User: The target is an HPt domain-containing protein from Paenibacillus.

Target sequence: MAHSDDEYNEKLKRIIRQAQTLFLQDAASRMSEVEAGLRQWTEHELSFDETVDLIHRHVHALKGVALTIQYDDIDLVCKQILERVHTVEEDRSTGEGYDDAAEHHEMSEFASELGLLKQLLGQYG

Starting nanobody, numbered sequentially: QVKLEESGGGLVQAGGSLRLSCAASGRTSIIFAMGWFRQTPGKERELVAAIYLSNGNTHYADSVKGRFTISRDNAKSTVYLQMNSLKPEDTAVYYCAAGLIISRLDYWGPGTQVTVSS

The predicted pose of the binder on its target:
Amino acid sequence: MAHSDDEYNEKLKRIIRQAQTLFLQDAASRMSEVEAGLRQWTEHELSFDETVDLIHRHVHALKGVALTIQYDDIDLVCKQILERVHTVEEDRSTGEGYDDAAEHHEMSEFASELGLLKQLLGQYG
Amino acid sequence: QVKLEESGGGLVQAGGSLRLSCAASGRTSIIFAMGWFRQTPGKERELVAAIYLSNGNTHYADSVKGRFTISRDNAKSTVYLQMNSLKPEDTAVYYCAAGLIISRLDYWGPGTQVTVSS
Repeated sequence: MAHSDDEYNEKLKRIIRQAQTLFLQDAASRMSEVEAGLRQWTEHELSFDETVDLIHRHVHALKGVALTIQYDDIDLVCKQILERVHTVEEDRSTGEGYDDAAEHHEMSEFASELGLLKQLLGQYG
Repeated sequence: QVKLEESGGGLVQAGGSLRLSCAASGRTSIIFAMGWFRQTPGKERELVAAIYLSNGNTHYADSVKGRFTISRDNAKSTVYLQMNSLKPEDTAVYYCAAGLIISRLDYWGPGTQVTVSS
């Protein structure tokens, strides 16, 4: 009984560490794509809405796994970013839209939040 | 497109202070973050301090926490590095950098020498 419990707990730890490794590799790729999208936005190769959609997809994917692999701080920052996405999407759906100054402001806030996310990811890697 | 110009470097005795300035010009609308890196011969550049311009969030290397302070003047497109309690190991070329996210700053100044004598 005691040996079986210890063996099970060690196996579970290995499984979680393997999942964390795969998550961090995936997160690095997703952050690279998001950073490229920000540059494309500054070059007018992506619209504001397309760039927010890109951020949405990648951050949502990270949030969907972070808690299950015990990265609660990653989950919290992903939640903060997705709350900003939700606000932008609500404003878009009401037909108001964003002028250039508002788009710039929101994107600069996204950049700060994405920077924090990347910093936290780097602490685990 | 973006030009960065450092000033304020020089020679100072250990325990002294210096203030570095970095002014950005050109297409500054694509700059969300600015910071300072330093490099000694034979070593890679290391982050010293950086700041997000919109909200003022700051990042510091452990070796400078409590001694160095980064600040901004958005009206002048300028950031400052106040360096107090300087040590000989702070001797380096200090580079201003700017971009979208602190972990990847694409624009760099030519650098300014800081020399701390014992």

None of these binders has been made or tested, so all structures and binding effects are predictions.

The first mutant is S29→R in CDR1, where the serine's backbone hydrogen-bonds to the target's H104. Does the swap hurt binding?

Reply: Yes, it is predicted to hurt. The mutant has no reliable pose, so the contacts cannot say why. The starting nanobody remains the working design.

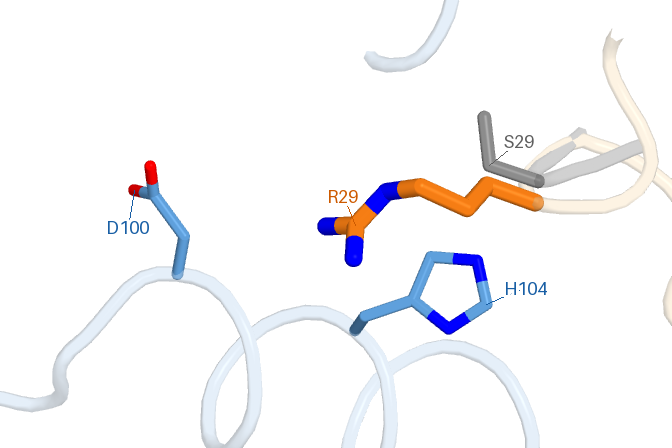
S29→R near the target's D100 and H104, with the old side chain in gray, the new one in orange and target residues in blue. The close-ups each come from a single predicted structure, whose polar contacts are dashed; some don't hold up in repeat predictions, and the text doesn't count them.

User: Next is S29→F + Y52→N + I101→L. Besides S29's bond, this involves CDR2's Y52, which rests on the target's S112, and CDR3's I101, which touches its L38 and A111. Is this a stronger binder?

Reply: No, it is predicted to be much weaker and is set aside. Its placement is uncertain, and with all three loops changed, no one swap can be blamed.

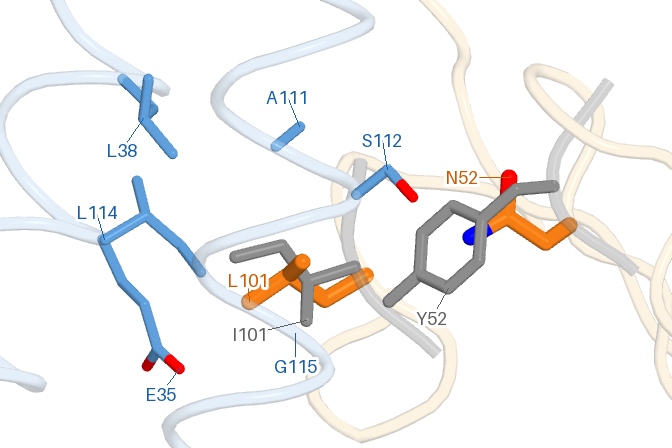
I101→L and Y52→N with the target's L38, A111 and S112.

User: The binder's L100, in CDR3, lies against the target's L38, R39 and T42. Should L100→E be considered a downgrade?

Reply: Yes, a large predicted downgrade, with no dependable binding mode. Glutamate might seem a partner for R39, but it probably sacrifices nonpolar packing and puts a charge against L38. Leucine stays.

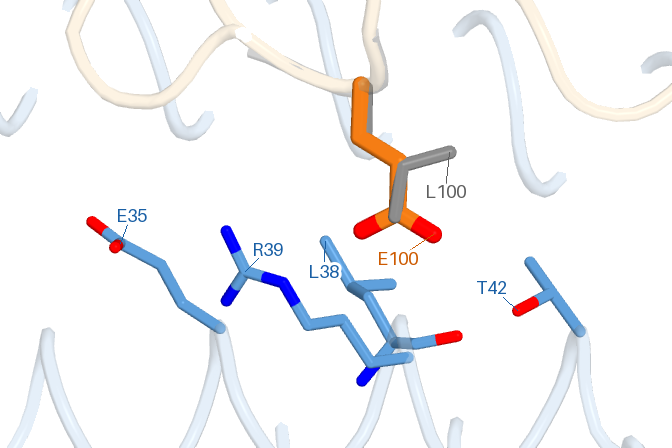
L100→E, laid onto the earlier design's pose, with the target's L38, R39 and T42.

User: Does Y52→M, replacing the tyrosine that rests on the target's S112, hurt binding?

Reply: Yes, badly, in the prediction, and the mutant finds no convincing position. A flexible methionine may be a poor substitute for a flat ring with a polar tip.

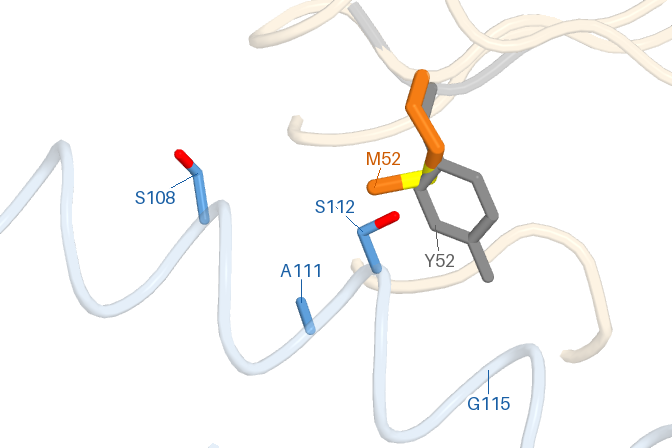
Y52→M with the target's S108, A111, S112 and G115.

User: Y52→F keeps a ring at that same S112 contact. Is it a stronger binder?

Reply: No, it too is predicted to be far weaker, with an unresolved pose. Only the hydroxyl is missing, which suggests that it matters, although the tyrosine's modelled contacts show no hydrogen bond to explain this. Y52 stays.

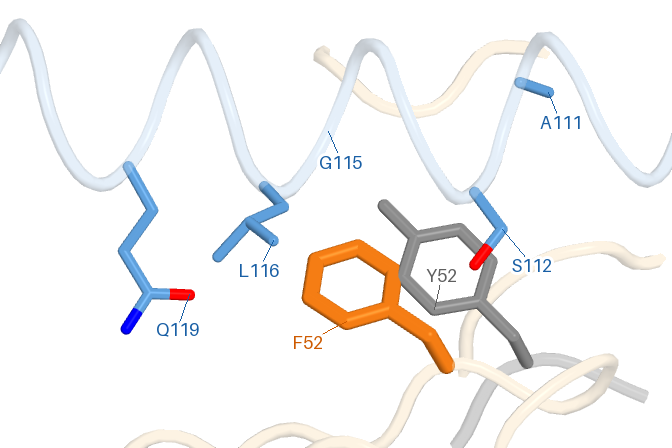
Y52→F with the target's A111, S112, G115 and Q119.

User: In CDR3, S103 touches and hydrogen-bonds to the target's K118. Is S103→D a downgrade from the working design?

Reply: No, it is a predicted upgrade and becomes the working design. Aspartate still lies against K118 and now forms a salt bridge with it. Pairing opposite charges likely accounts for the gain, which comes even though the binder's I101 loses its packing on the target's L38 and A111.

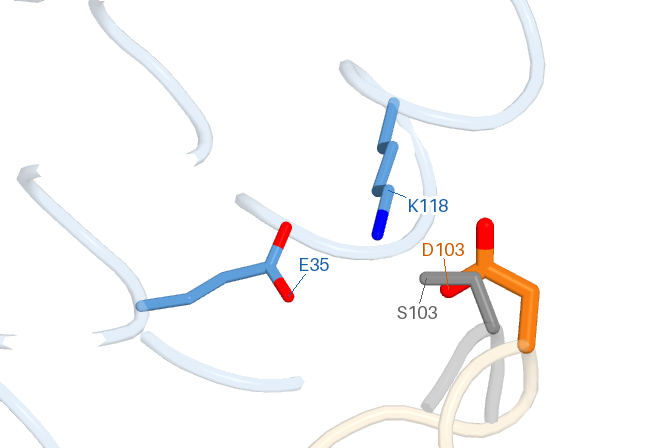
S103→D with the target's E35 and K118.

User: Now R27→K + I30→L + N57→V. In the working design, R27 bonds to the backbone of the target's T42 and forms a salt bridge with E43. The binder's I30 touches T42, and its N57 hydrogen-bonds to the target's S112. Does this combination hurt?

Reply: Yes, predicted binding falls sharply, no trustworthy pose emerges, and the swaps are dropped. Valine's side chain cannot hydrogen-bond, and lysine offers fewer bonding options than arginine, but the individual effects cannot be separated.

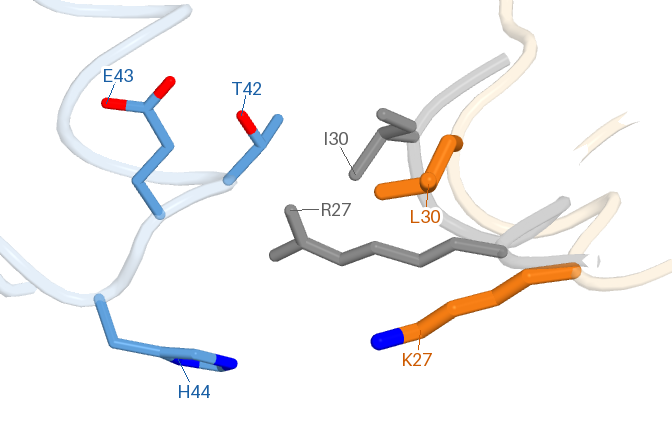
R27→K and I30→L with the target's T42, E43 and H44.

User: S29 still makes its backbone bond to the target's H104. Is S29→R a stronger binder now that D103 is in place?

Reply: No, it is again predicted to be weaker and is not kept. This time there is a pose: arginine retains the backbone bond and packs against H104, while the binder's N55 loses contact with the target's E109. The added packing may not make up for that loss, though the cause is unclear.

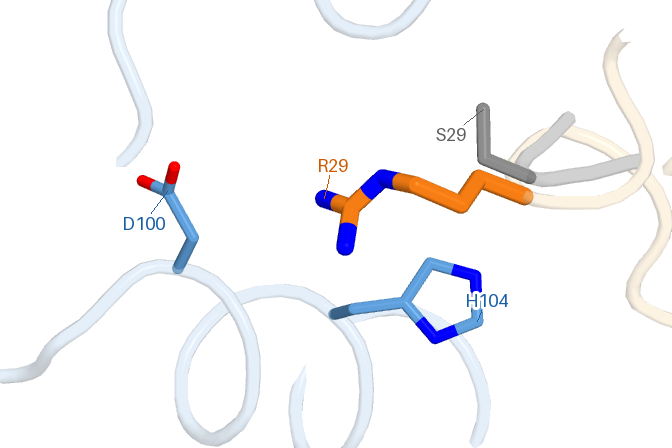
S29→R with the target's D100 and H104.

User: CDR1's F32 sits among the target's W41, H104, M107, S108 and A111. Would F32→Y count as a downgrade?

Reply: Yes, a severe one by prediction, and the binder can no longer be placed reliably. This largely nonpolar site probably lacks room or a bonding partner for an added hydroxyl. Phenylalanine is retained.

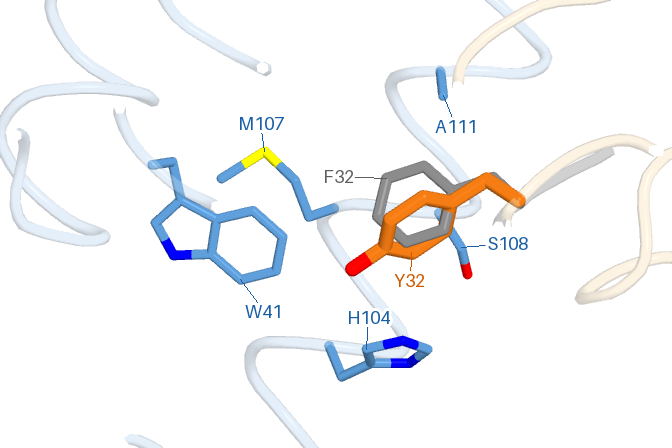
F32→Y, laid onto the earlier design's pose, with the target's W41, H104, M107, S108 and A111.

User: The binder's R104, in CDR3, lies close to the target's R39 and K118, which share its positive charge. Does R104→S hurt binding?

Reply: No, it is predicted to help greatly, and this mutant becomes the working design. Serine hydrogen-bonds to the target's E35 and R39, and the binder's I101 regains contact with the target's L38. The likely benefit is trading charge repulsion for a small polar group that can bond to both an acid and a base. The salt bridge from the binder's D103 to K118 disappears, so the gain does not depend on it.

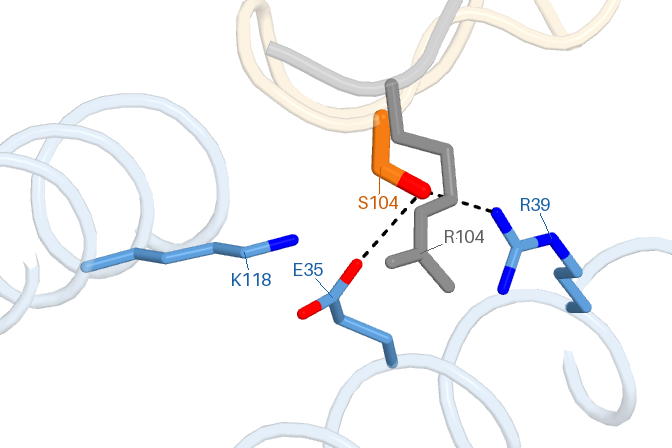
R104→S with the target's E35, R39 and K118.

User: Back in CDR1, I30 touches the target's T42. Is the I30→Y mutant a stronger binder?

Reply: No, it is predicted to bind about as well, so the working design keeps isoleucine. The larger ring reaches the target's W41 and H104 as well as T42. However, the binder's S29 loses its backbone bond to H104, and I101 loses a contact with the target's E35. The gains and losses plausibly cancel.

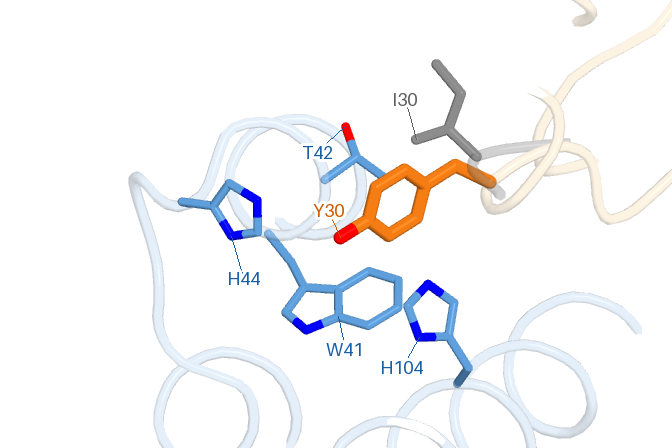
I30→Y with the target's W41, T42, H44 and H104.

User: Consider S29→R + I30→Y + I31→V. S29 bonds to the target's H104, I30 touches its T42, and I31 has no consistent target contact. Is this a downgrade?

Reply: No, it is a predicted upgrade, and all three swaps enter the working design. R29 keeps the backbone bond, packs on H104 and forms a salt bridge with the target's D100. Y30 covers the target's W41, T42 and H104. V31 still makes no lasting contact, and I101 again loses its contact with the target's E35.

Arginine alone scores no gain in two earlier backgrounds, where it hurts, and tyrosine alone is neutral, so the two may work together. But V31 could shape the loop, and the binder's S104 is absent from those arginine mutants, so the credit belongs to the combination.

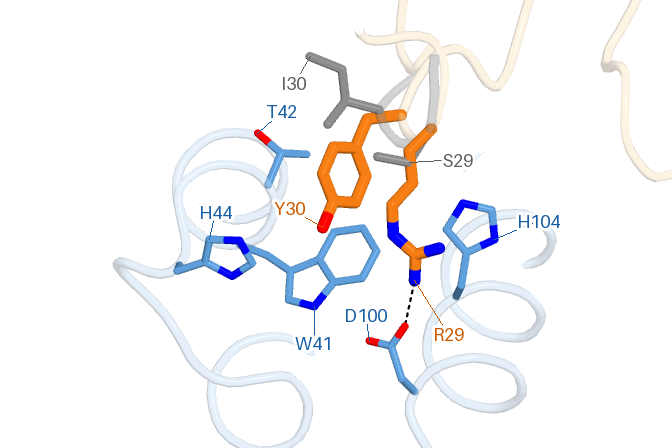
I30→Y and S29→R with the target's W41, T42, D100 and H104.

User: Next comes F32→H + S104→G + D106→E. F32 fills the site around the target's W41 and M107, the binder's S104 hydrogen-bonds to the target's E35 and R39, and D106 forms a salt bridge with R39. Do these swaps hurt?

Reply: Yes, they are predicted to hurt heavily, leaving no credible pose, and none is kept. Histidine brings polarity into a greasy site, glycine removes a bonding hydroxyl, and glutamate lengthens the acid's reach. Any of these could contribute.

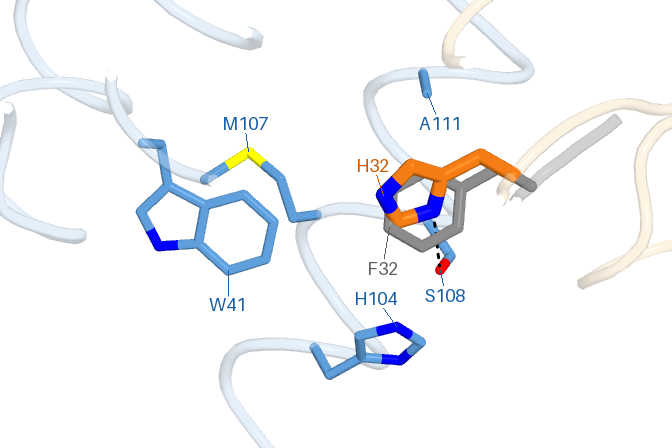
F32→H with the target's W41, H104, M107, S108 and A111.

User: What about N55→G + D103→T + S104→K? CDR2's N55 hydrogen-bonds to the target's E109 and S112, while D103 rests on its K118 and S104 bonds to its E35 and R39. Is this a stronger binder?

Reply: No, it is predicted to be far weaker, so the working design stands. G55 only grazes E109, and K104 lies against E35 without serine's hydrogen bonds. T103 touches and hydrogen-bonds to K118. Elsewhere, the binder's Y52 gains packing on the target's A111 and G115, but S54 loses its bond to the target's S108, and I101 leaves A111. The lost hydrogen bonds and a positive charge back near R39 are plausible causes, though neither is isolated.

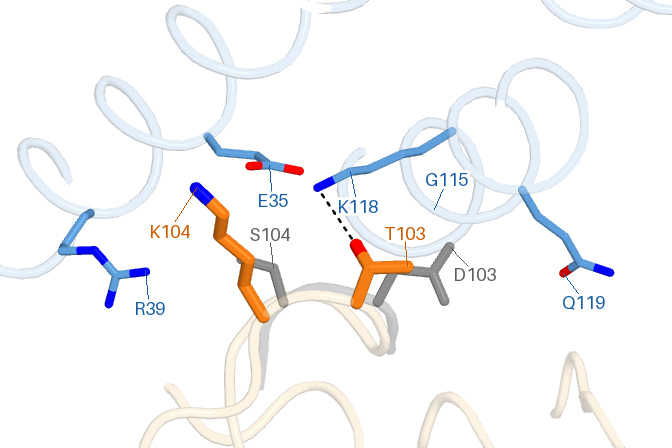
S104→K and D103→T with the target's E35, R39 and K118.

User: Take R29→S + I101→L + S104→R. R29 engages the target's D100 and H104, I101 touches its L38 and A111, and S104 bonds to its E35 and R39. Should this be considered a downgrade?

Reply: Yes, a large predicted downgrade, and it is discarded. S29 hardly reaches the target's H104, and the binder's F32 also loses that contact. L101 touches E35 and A111 but not L38. R104 forms a salt bridge with E35, yet again sits near the like-charged R39.

The binder's D103 recovers its salt bridge with the target's K118, and Y52 and S54 add packing, while N55 loses its bond to the target's E109. New salt bridges apparently cannot offset the repulsion and the looser CDR1 contacts, though the blame cannot be divided among the swaps.

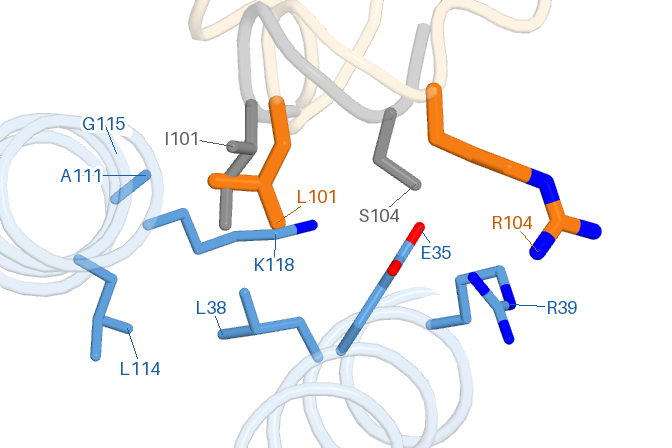
I101→L and S104→R with the target's E35, L38, R39 and A111.

User: Which design is best overall, and what does this target want?

Reply: The best carries S29→R + I30→Y + I31→V + S103→D + R104→S. It has a confidently modelled interface and is predicted to bind far better than the start.

Final sequence: QVKLEESGGGLVQAGGSLRLSCAASGRTRYVFAMGWFRQTPGKERELVAAIYLSNGNTHYADSVKGRFTISRDNAKSTVYLQMNSLKPEDTAVYYCAAGLIIDSLDYWGPGTQVTVSS

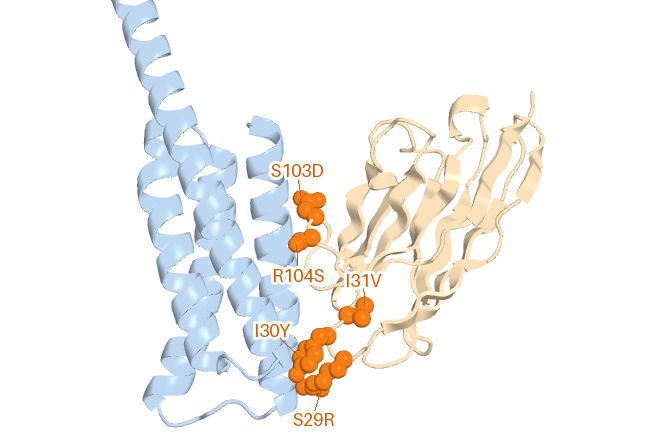
The final complex, with the target in pale blue, the binder in pale orange and side chains that differ from the start as orange spheres.

The predictions favor nonpolar packing at two sites on the target's helices: the binder's F32 among W41, M107 and A111, and its L100 and I101 against L38. In CDR2 they favor tyrosine at 52, against the target's S112. The binder's S54, N55, N57 and H59 add hydrogen bonds along the target's S108, E109, S112 and Q119, though none is varied alone.

Around the target's R39 and K118, they favor acidic or small polar binder residues: D103, the unchanged D106 and especially S104, which bonds to both E35 and R39. In CDR1, they favor R29, Y30 and V31 as a set, with the arginine reaching the target's D100 and the tyrosine lying on its W41, T42 and H104.

They argue against a positive charge at binder position 104, added polarity at 32, an acid at 100, and replacing Y52 even with phenylalanine.